Q: A tryptophan on a strand marks this site on CutA, the divalent-cation tolerance protein from Gammaproteobacteria.

The target is: MASFILLRVSTPNQEIAGAIAEELVGKHLAASVHVTGPIDTTYWWKDRIHDGVEWQCEARTHESLECRVMQVIANLHPYEVPEIFSQKLQAITPEYEAWLTRYTTGKANS

The starting 75-residue minibinder is: MINLDYFDLDESGMSPETARAYRRARAFVRANPPRPDGPPRPGGMSPEALEEYTELIAAFRAARAEDRAREARRR

This is the structural model for those sequences.
């Protein structure tokens, strides 16, 4: 039963996004992490509209690893309340699903 | 809400140099905690603190990358 997720977190710069991506993949907590940016953002803060520039990490992993993924992010992220969420990832091909499993829940000692 | 006092990273597999770089970045966060209402977003560091933290993270990344390169050469 495969329950994969895309977990996204926004970071203030590419260096922090890279650190998160490298730790998640290196610890087999994500099969891959895509780092994108710069992304223009427009948001409300203290009753004013602000503009900013951010980067995003998009981790492809199994839902059972979410707590471990969150621990890595919390240790490296400079914000107390980072923008973070997840979405269901449905692997369309059996080959991609097998690859996701191999490099997340099926890694190490297998 | 993510709490920055979550468990520290597992340092197993880090060289002494990498563990020291990681601990320096962690010590900086403890001495300069992000604020819930800090600019420009909730929970952000000041621009000055973020710049210094980013340099500490860059040092950690560089040390970690060298650890992984040494491990790969031994295989």
């Amino acid at each position: 039963m495969a329950s994969f997720i895309l977990l996204r977190v926004s970071t203030p710069n590419q260096e922090i996004a890279g650190a998160i991506a490298e730790e998640l993949v290196g610890k087999h907590l994500a099969a891959s992490v895509h780092v994108t940016g710069p992304i223009d953002t427009t948001y409300w803060w203290k009753d004013r509209i602000h503009d900013g520039v951010e980067w995003q990490c998009e981790a492809r992993t199994h839902e059972s690893l979410e707590c471990r993924v969150m621990q890595v992010i919390a240790n490296l992220h400079p914000y107390e309340v980072p923008e973070i969420f997840s979405q269901k990832l449905q692997a369309i091909t059996p080959e991609y699903e097998a690859w996701l499993t191999r490099y997340t829940t099926g890694k190490a000692n297998s | 809400m993510i709490n920055l006092d979550y468990f520290d990273l597992d340092e197993s597999g880090m060289s002494p140099e990498t563990a020291r770089a990681y601990r320096r970045a962690r010590a900086f966060v403890r001495a300069n905690p992000p604020r819930p209402d800090g600019p420009p977003r909730p929970g952000g560091m000041s621009p000055e603190a973020l710049e210094e933290y980013t340099e500490l993270i860059a040092a950690f990344r560089a040390a970690r990358a060298e650890d992984r390169a040494r491990e790969a050469r031994r295989r």

How do they meet?

A: A long binder loop runs past that tryptophan, target W45, while the binder's third helix lies against target E15, E22 and E23, and its first helix near target N75. All structures and binding outcomes here are computed, not measured. Each mutant is built on, and compared with, the working design, the best so far.

Q: What happens to affinity when P34H and G43W enter the binder?

A: Predicted affinity holds about steady. H34 rests against target E80, which proline only grazed. W43 meets target W45, but the backbone hydrogen bond from G43 to target E80 disappears, so gains and losses may cancel. Neither mutation is kept.

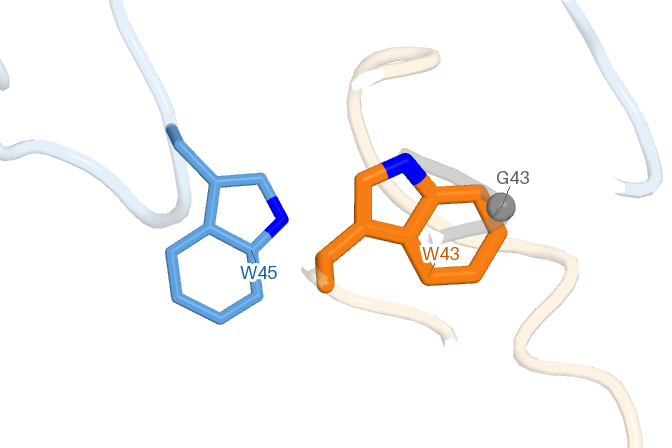
G43W beside target W45, with the old binder overlaid on the new pose, the old side chain gray, the new orange and target residues blue. Here and below, any dashes link polar atoms that lie close in one sampled model; only those that persist from model to model count as bonds in the text.

Q: Give me a call on M1I, D37E and R61Y: keep, cut or indifferent?

A: Cut; predicted binding worsens sharply, and the binder has no reliable placement. Previously M1 made no lasting contact, D37 paired with target K46, and R61 formed salt bridges with target E15 and E22. Tyrosine lacks the charge for those bridges, a plausible cause, though not an isolated one.

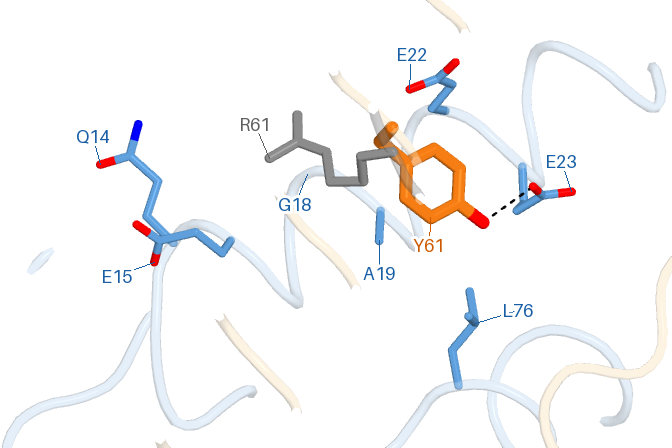
R61Y near target E15, G18, A19 and E22.

Q: Does the L4F, L50A mutant enhance binding?

A: No, it reduces predicted binding. F4, like the leucine, only brushes target A74. L50 lay against target P12 and P78, which alanine no longer reaches, so lost hydrophobic packing is the likelier explanation.

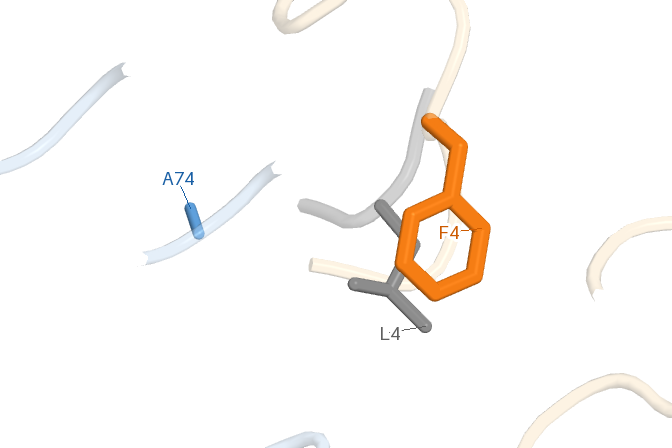
L4F near target A74, with the old binder overlaid on the new pose.

Q: Do F7L and R26K weaken or strengthen binding?

A: Neither; the prediction is about level. In the first helix, L7 preserves phenylalanine's contact with target Q71 and backbone hydrogen bond to target N75. In the second, K26 skims N75 as arginine did. The starting sequence remains the working design.

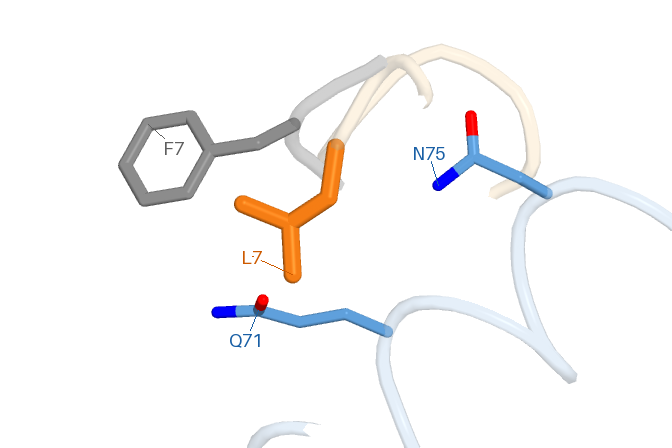
F7L beside target Q71 and N75.

Q: What does G38I do to affinity?

A: Predicted affinity rises. Isoleucine, like glycine, hardly reaches target W45, but neighboring binder P39 now settles against target Y43 and W45. The branched side chain may restrict the loop, presenting that proline to the aromatic rings. G38I joins the working design.

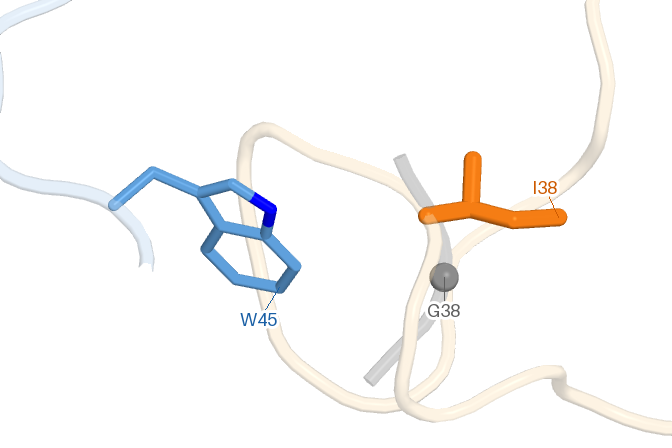
G38I near target W45.

Q: Keep, cut or indifferent on L9A, P40F and F60Y?

A: Cut; modelled binding is far worse. A9 loses leucine's contacts with target V72 and N75. F40 meets target V81 instead of Y43 and Y79, and binder P39 also leaves Y43. Y60 trades packing against target E23 and L76 for a hydrogen bond to E23. Both the loop and third helix lose packing, so the blame could be shared.

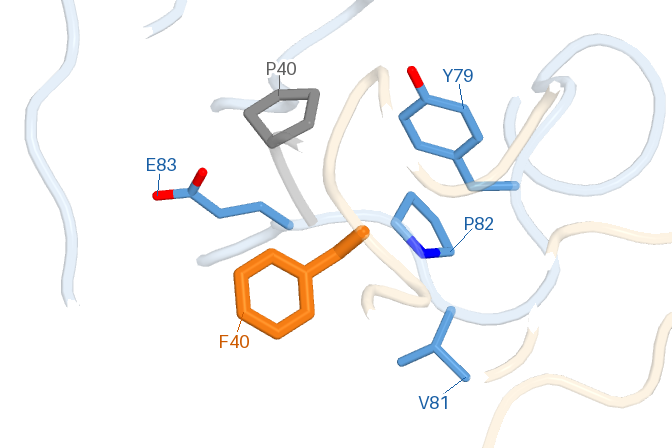
P40F near target Y79 and V81, with the old binder overlaid on the new pose.

Q: Does L9Y alone enhance binding?

A: No, predicted binding is essentially unaltered. Tyrosine retains the contacts with target V72 and N75, reaches K27 and hydrogen-bonds to E23. The contacts don't explain why that brings no benefit. L9 stays.

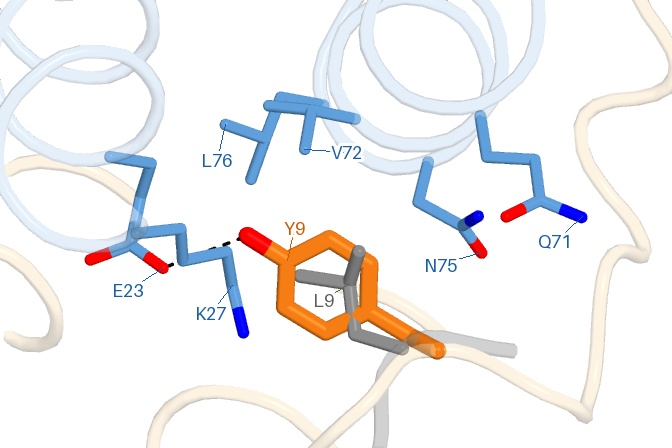
L9Y among target E23, K27, V72 and N75.

Q: Do T18S and P42G weaken or strengthen binding?

A: They strengthen it in the prediction. Binder position 18 has no stable contact either way. G42 gives up proline's packing against target W45, while binder R41 exchanges salt bridges to target E54 and E83 for a backbone hydrogen bond with V81. Glycine's flexibility may let the loop reseat, though its effect isn't isolated. Both mutations carry forward.

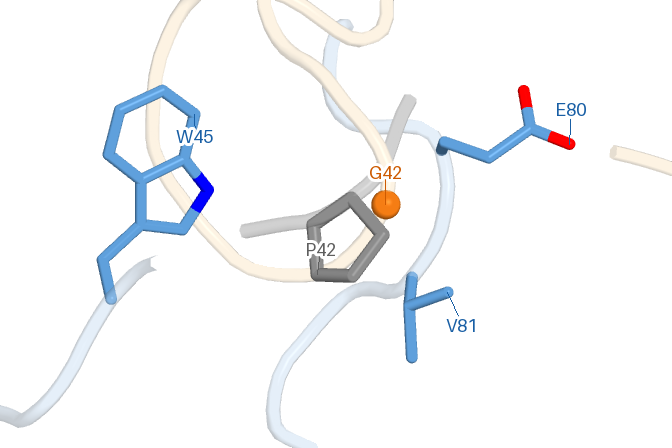
P42G near target W45, E80 and V81.

Q: What happens to affinity with L9I?

A: Computed affinity holds about steady. Isoleucine still touches target V72 and N75, as suits a similar hydrophobic side chain, although hydrogen bonds to N75 from its backbone and from binder Y22 lapse. The working design is unchanged.

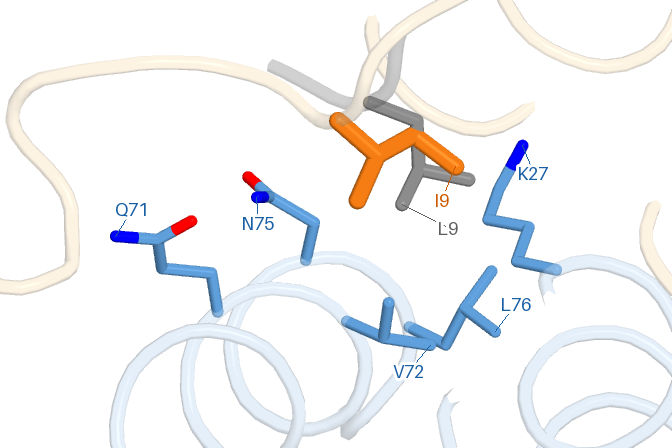
L9I beside target V72 and N75.

Q: What is your call on L4K and R64Y?

A: Indifferent; predicted binding is roughly flat. Binder position 4 loses only glancing contacts. Y64 forfeits the salt bridge to target E23 but also removes a positive charge near target K27, perhaps an even trade. Neither is adopted.

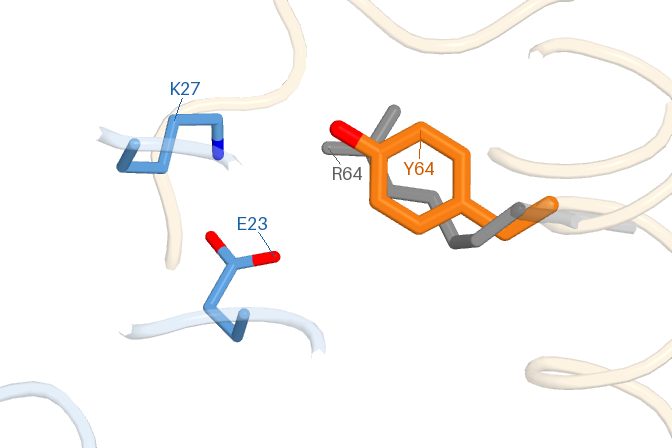
R64Y near target E23 and K27.

Q: Does the L9E, Y53F, E55R mutant enhance binding?

A: Yes, it enhances predicted binding. E9 abandons target V72 and N75, while binder D10 gains a hydrogen bond to N75. F53 loses tyrosine's hydrogen bond to the target L76 backbone but stays against I16, L76 and P78, a nonpolar patch suited to a plain ring. Binder position 55 has no lasting contact before or after. The contacts don't single out a cause, and all three enter the working design.

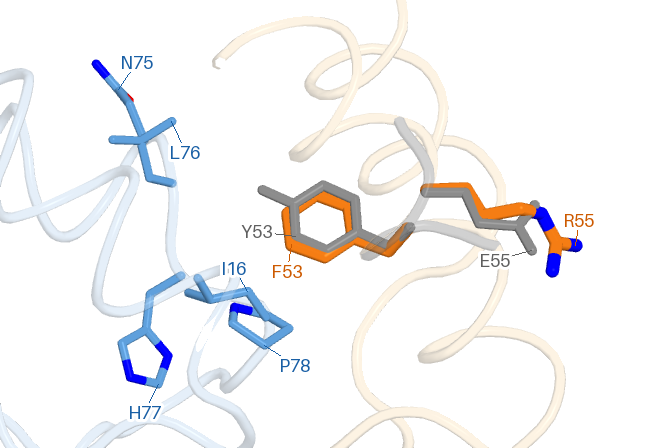
Y53F and E55R, with target I16, L76 and P78.

Q: Do P34K, F60Y and R68W weaken or strengthen binding?

A: They weaken modelled binding. K34 extends proline's contact with target E80 to P78 and Y79. Y60 hydrogen-bonds to target E23 but leaves L76. W68 lies against target E23 and G26, sacrificing arginine's salt bridges to E22 and E23. The added contacts apparently cannot repay the losses.

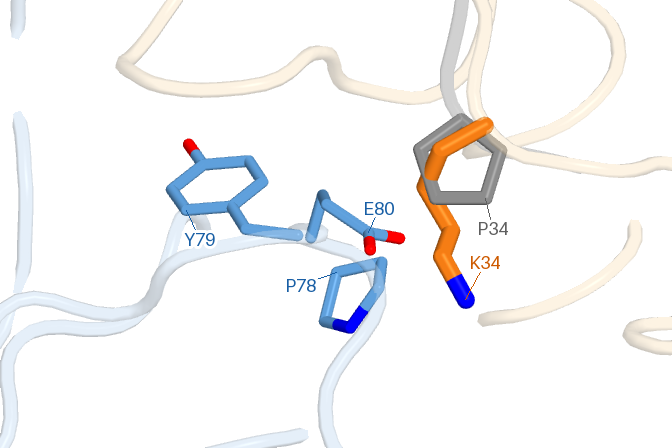
P34K beside target P78, Y79 and E80.

Q: What happens to affinity with Y22V and R64H?

A: Predicted affinity falls. V22 touches target N75 but loses tyrosine's hydrogen bond to it and its reach to L76. H64 replaces the salt bridge to target E23 with a hydrogen bond. Since R64 was replaced earlier without evident cost, Y22V is the stronger suspect.

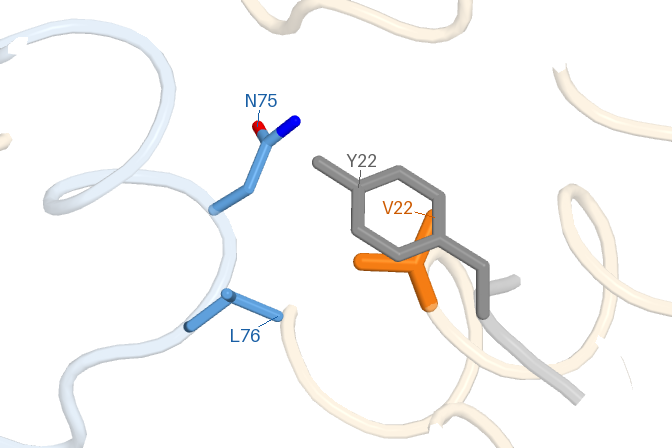
Y22V beside target N75 and L76.

Q: Keep, cut or indifferent on G42A, A58V and F60A?

A: Cut; predicted binding drops steeply. A42 adds a backbone hydrogen bond to target Y79 where glycine had only light contacts, and V58 touches target E15 as alanine did. A60 loses target E23 and L76. Removing that ring may undermine the fit, since binder D10 and Y22 also lose their hydrogen bonds to target N75.

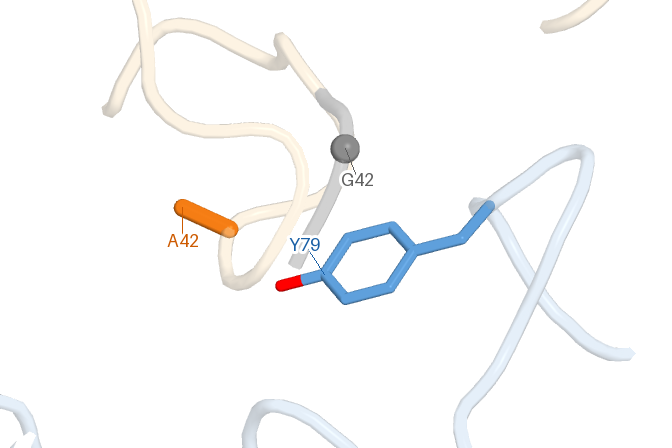
G42A beside target Y79, with the old binder overlaid on the new pose.

Q: Does the Y6F, P39L, R61Q mutant enhance binding?

A: No, it greatly reduces predicted binding. Binder position 6 stays off the interface. L39 moves from target Y43 and W45 to Y79, and the loop loses backbone hydrogen bonds to target K46 and E80. Neutral Q61 hydrogen-bonds to target E22 but cannot replace the salt bridges to E15 and E22. Either loss could matter.

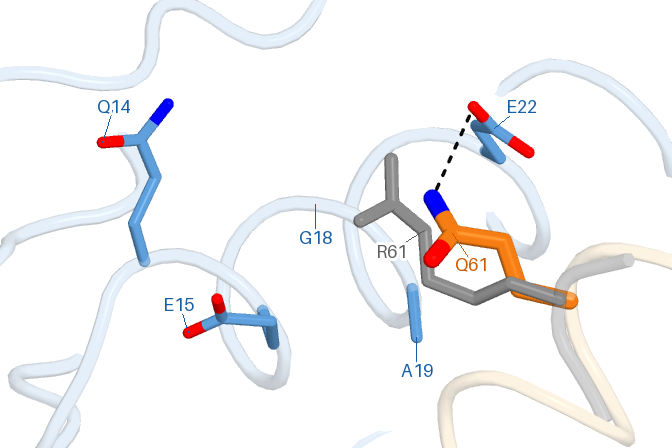
R61Q near target E15, A19 and E22.

Q: Do P39M, A58R and R61H weaken or strengthen binding?

A: They weaken it greatly in the prediction. M39 leaves target Y43 and only grazes W45, and the same loop hydrogen bonds disappear. H61 hydrogen-bonds to target E22 without arginine's salt bridges. R58 turns alanine's contact with target E15 into a salt bridge, apparently too little compensation.

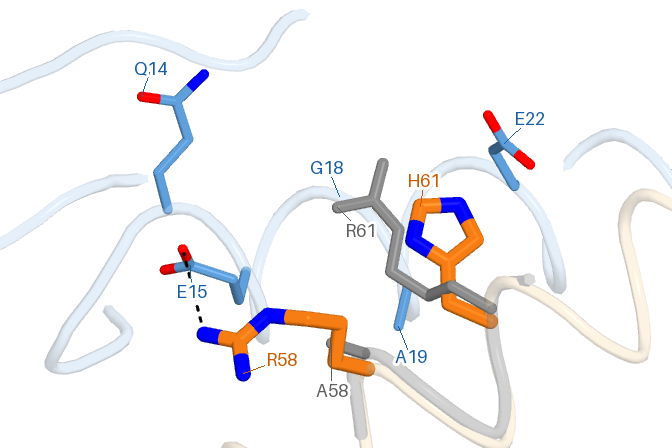
R61H and A58R near target E15, A19 and E22.

Q: Which design is best overall?

A: The one carrying L9E, T18S, G38I, P42G, Y53F and E55R, predicted to bind far better than the start, with a confidently modelled interface.

Its sequence is: MINLDYFDEDESGMSPESARAYRRARAFVRANPPRPDIPPRGGGMSPEALEEFTRLIAAFRAARAEDRAREARRR

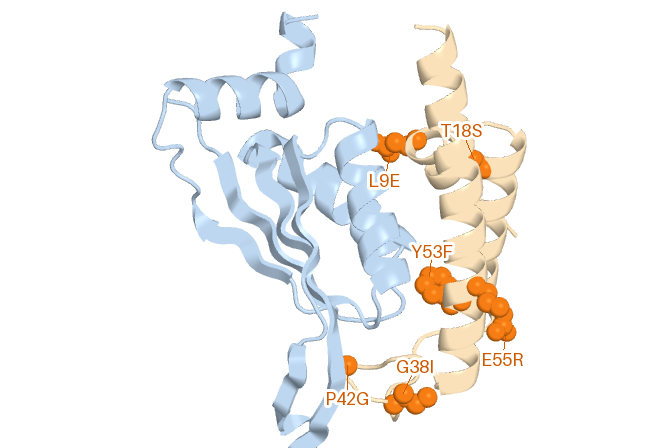
The final complex, with the target pale blue, the binder pale orange and side chains that differ from the start as orange spheres.

Q: What does this target want from a binder?

A: The predictions favor positive charge facing target E15, E22 and E23, especially binder R61, supported by R68. They favor hydrophobic side chains along that same helix: L50 against target P12 and P78, F53 against I16, L76 and P78, and F60 against L76. Binder Y22 supplies both a hydrogen bond to target N75 and a ring against L76.

In the loop, they favor prolines at binder positions 39 and 40 against target Y43, W45 and Y79, flanked by I38 and a flexible G42. Binder positions 4, 7, 9 and 64 look more tolerant.

The predictions argue against removing the charge at binder position 61, shrinking Y22, L50 or F60, or replacing P39 or P40. Those warnings are inferences, since each such mutation comes with others.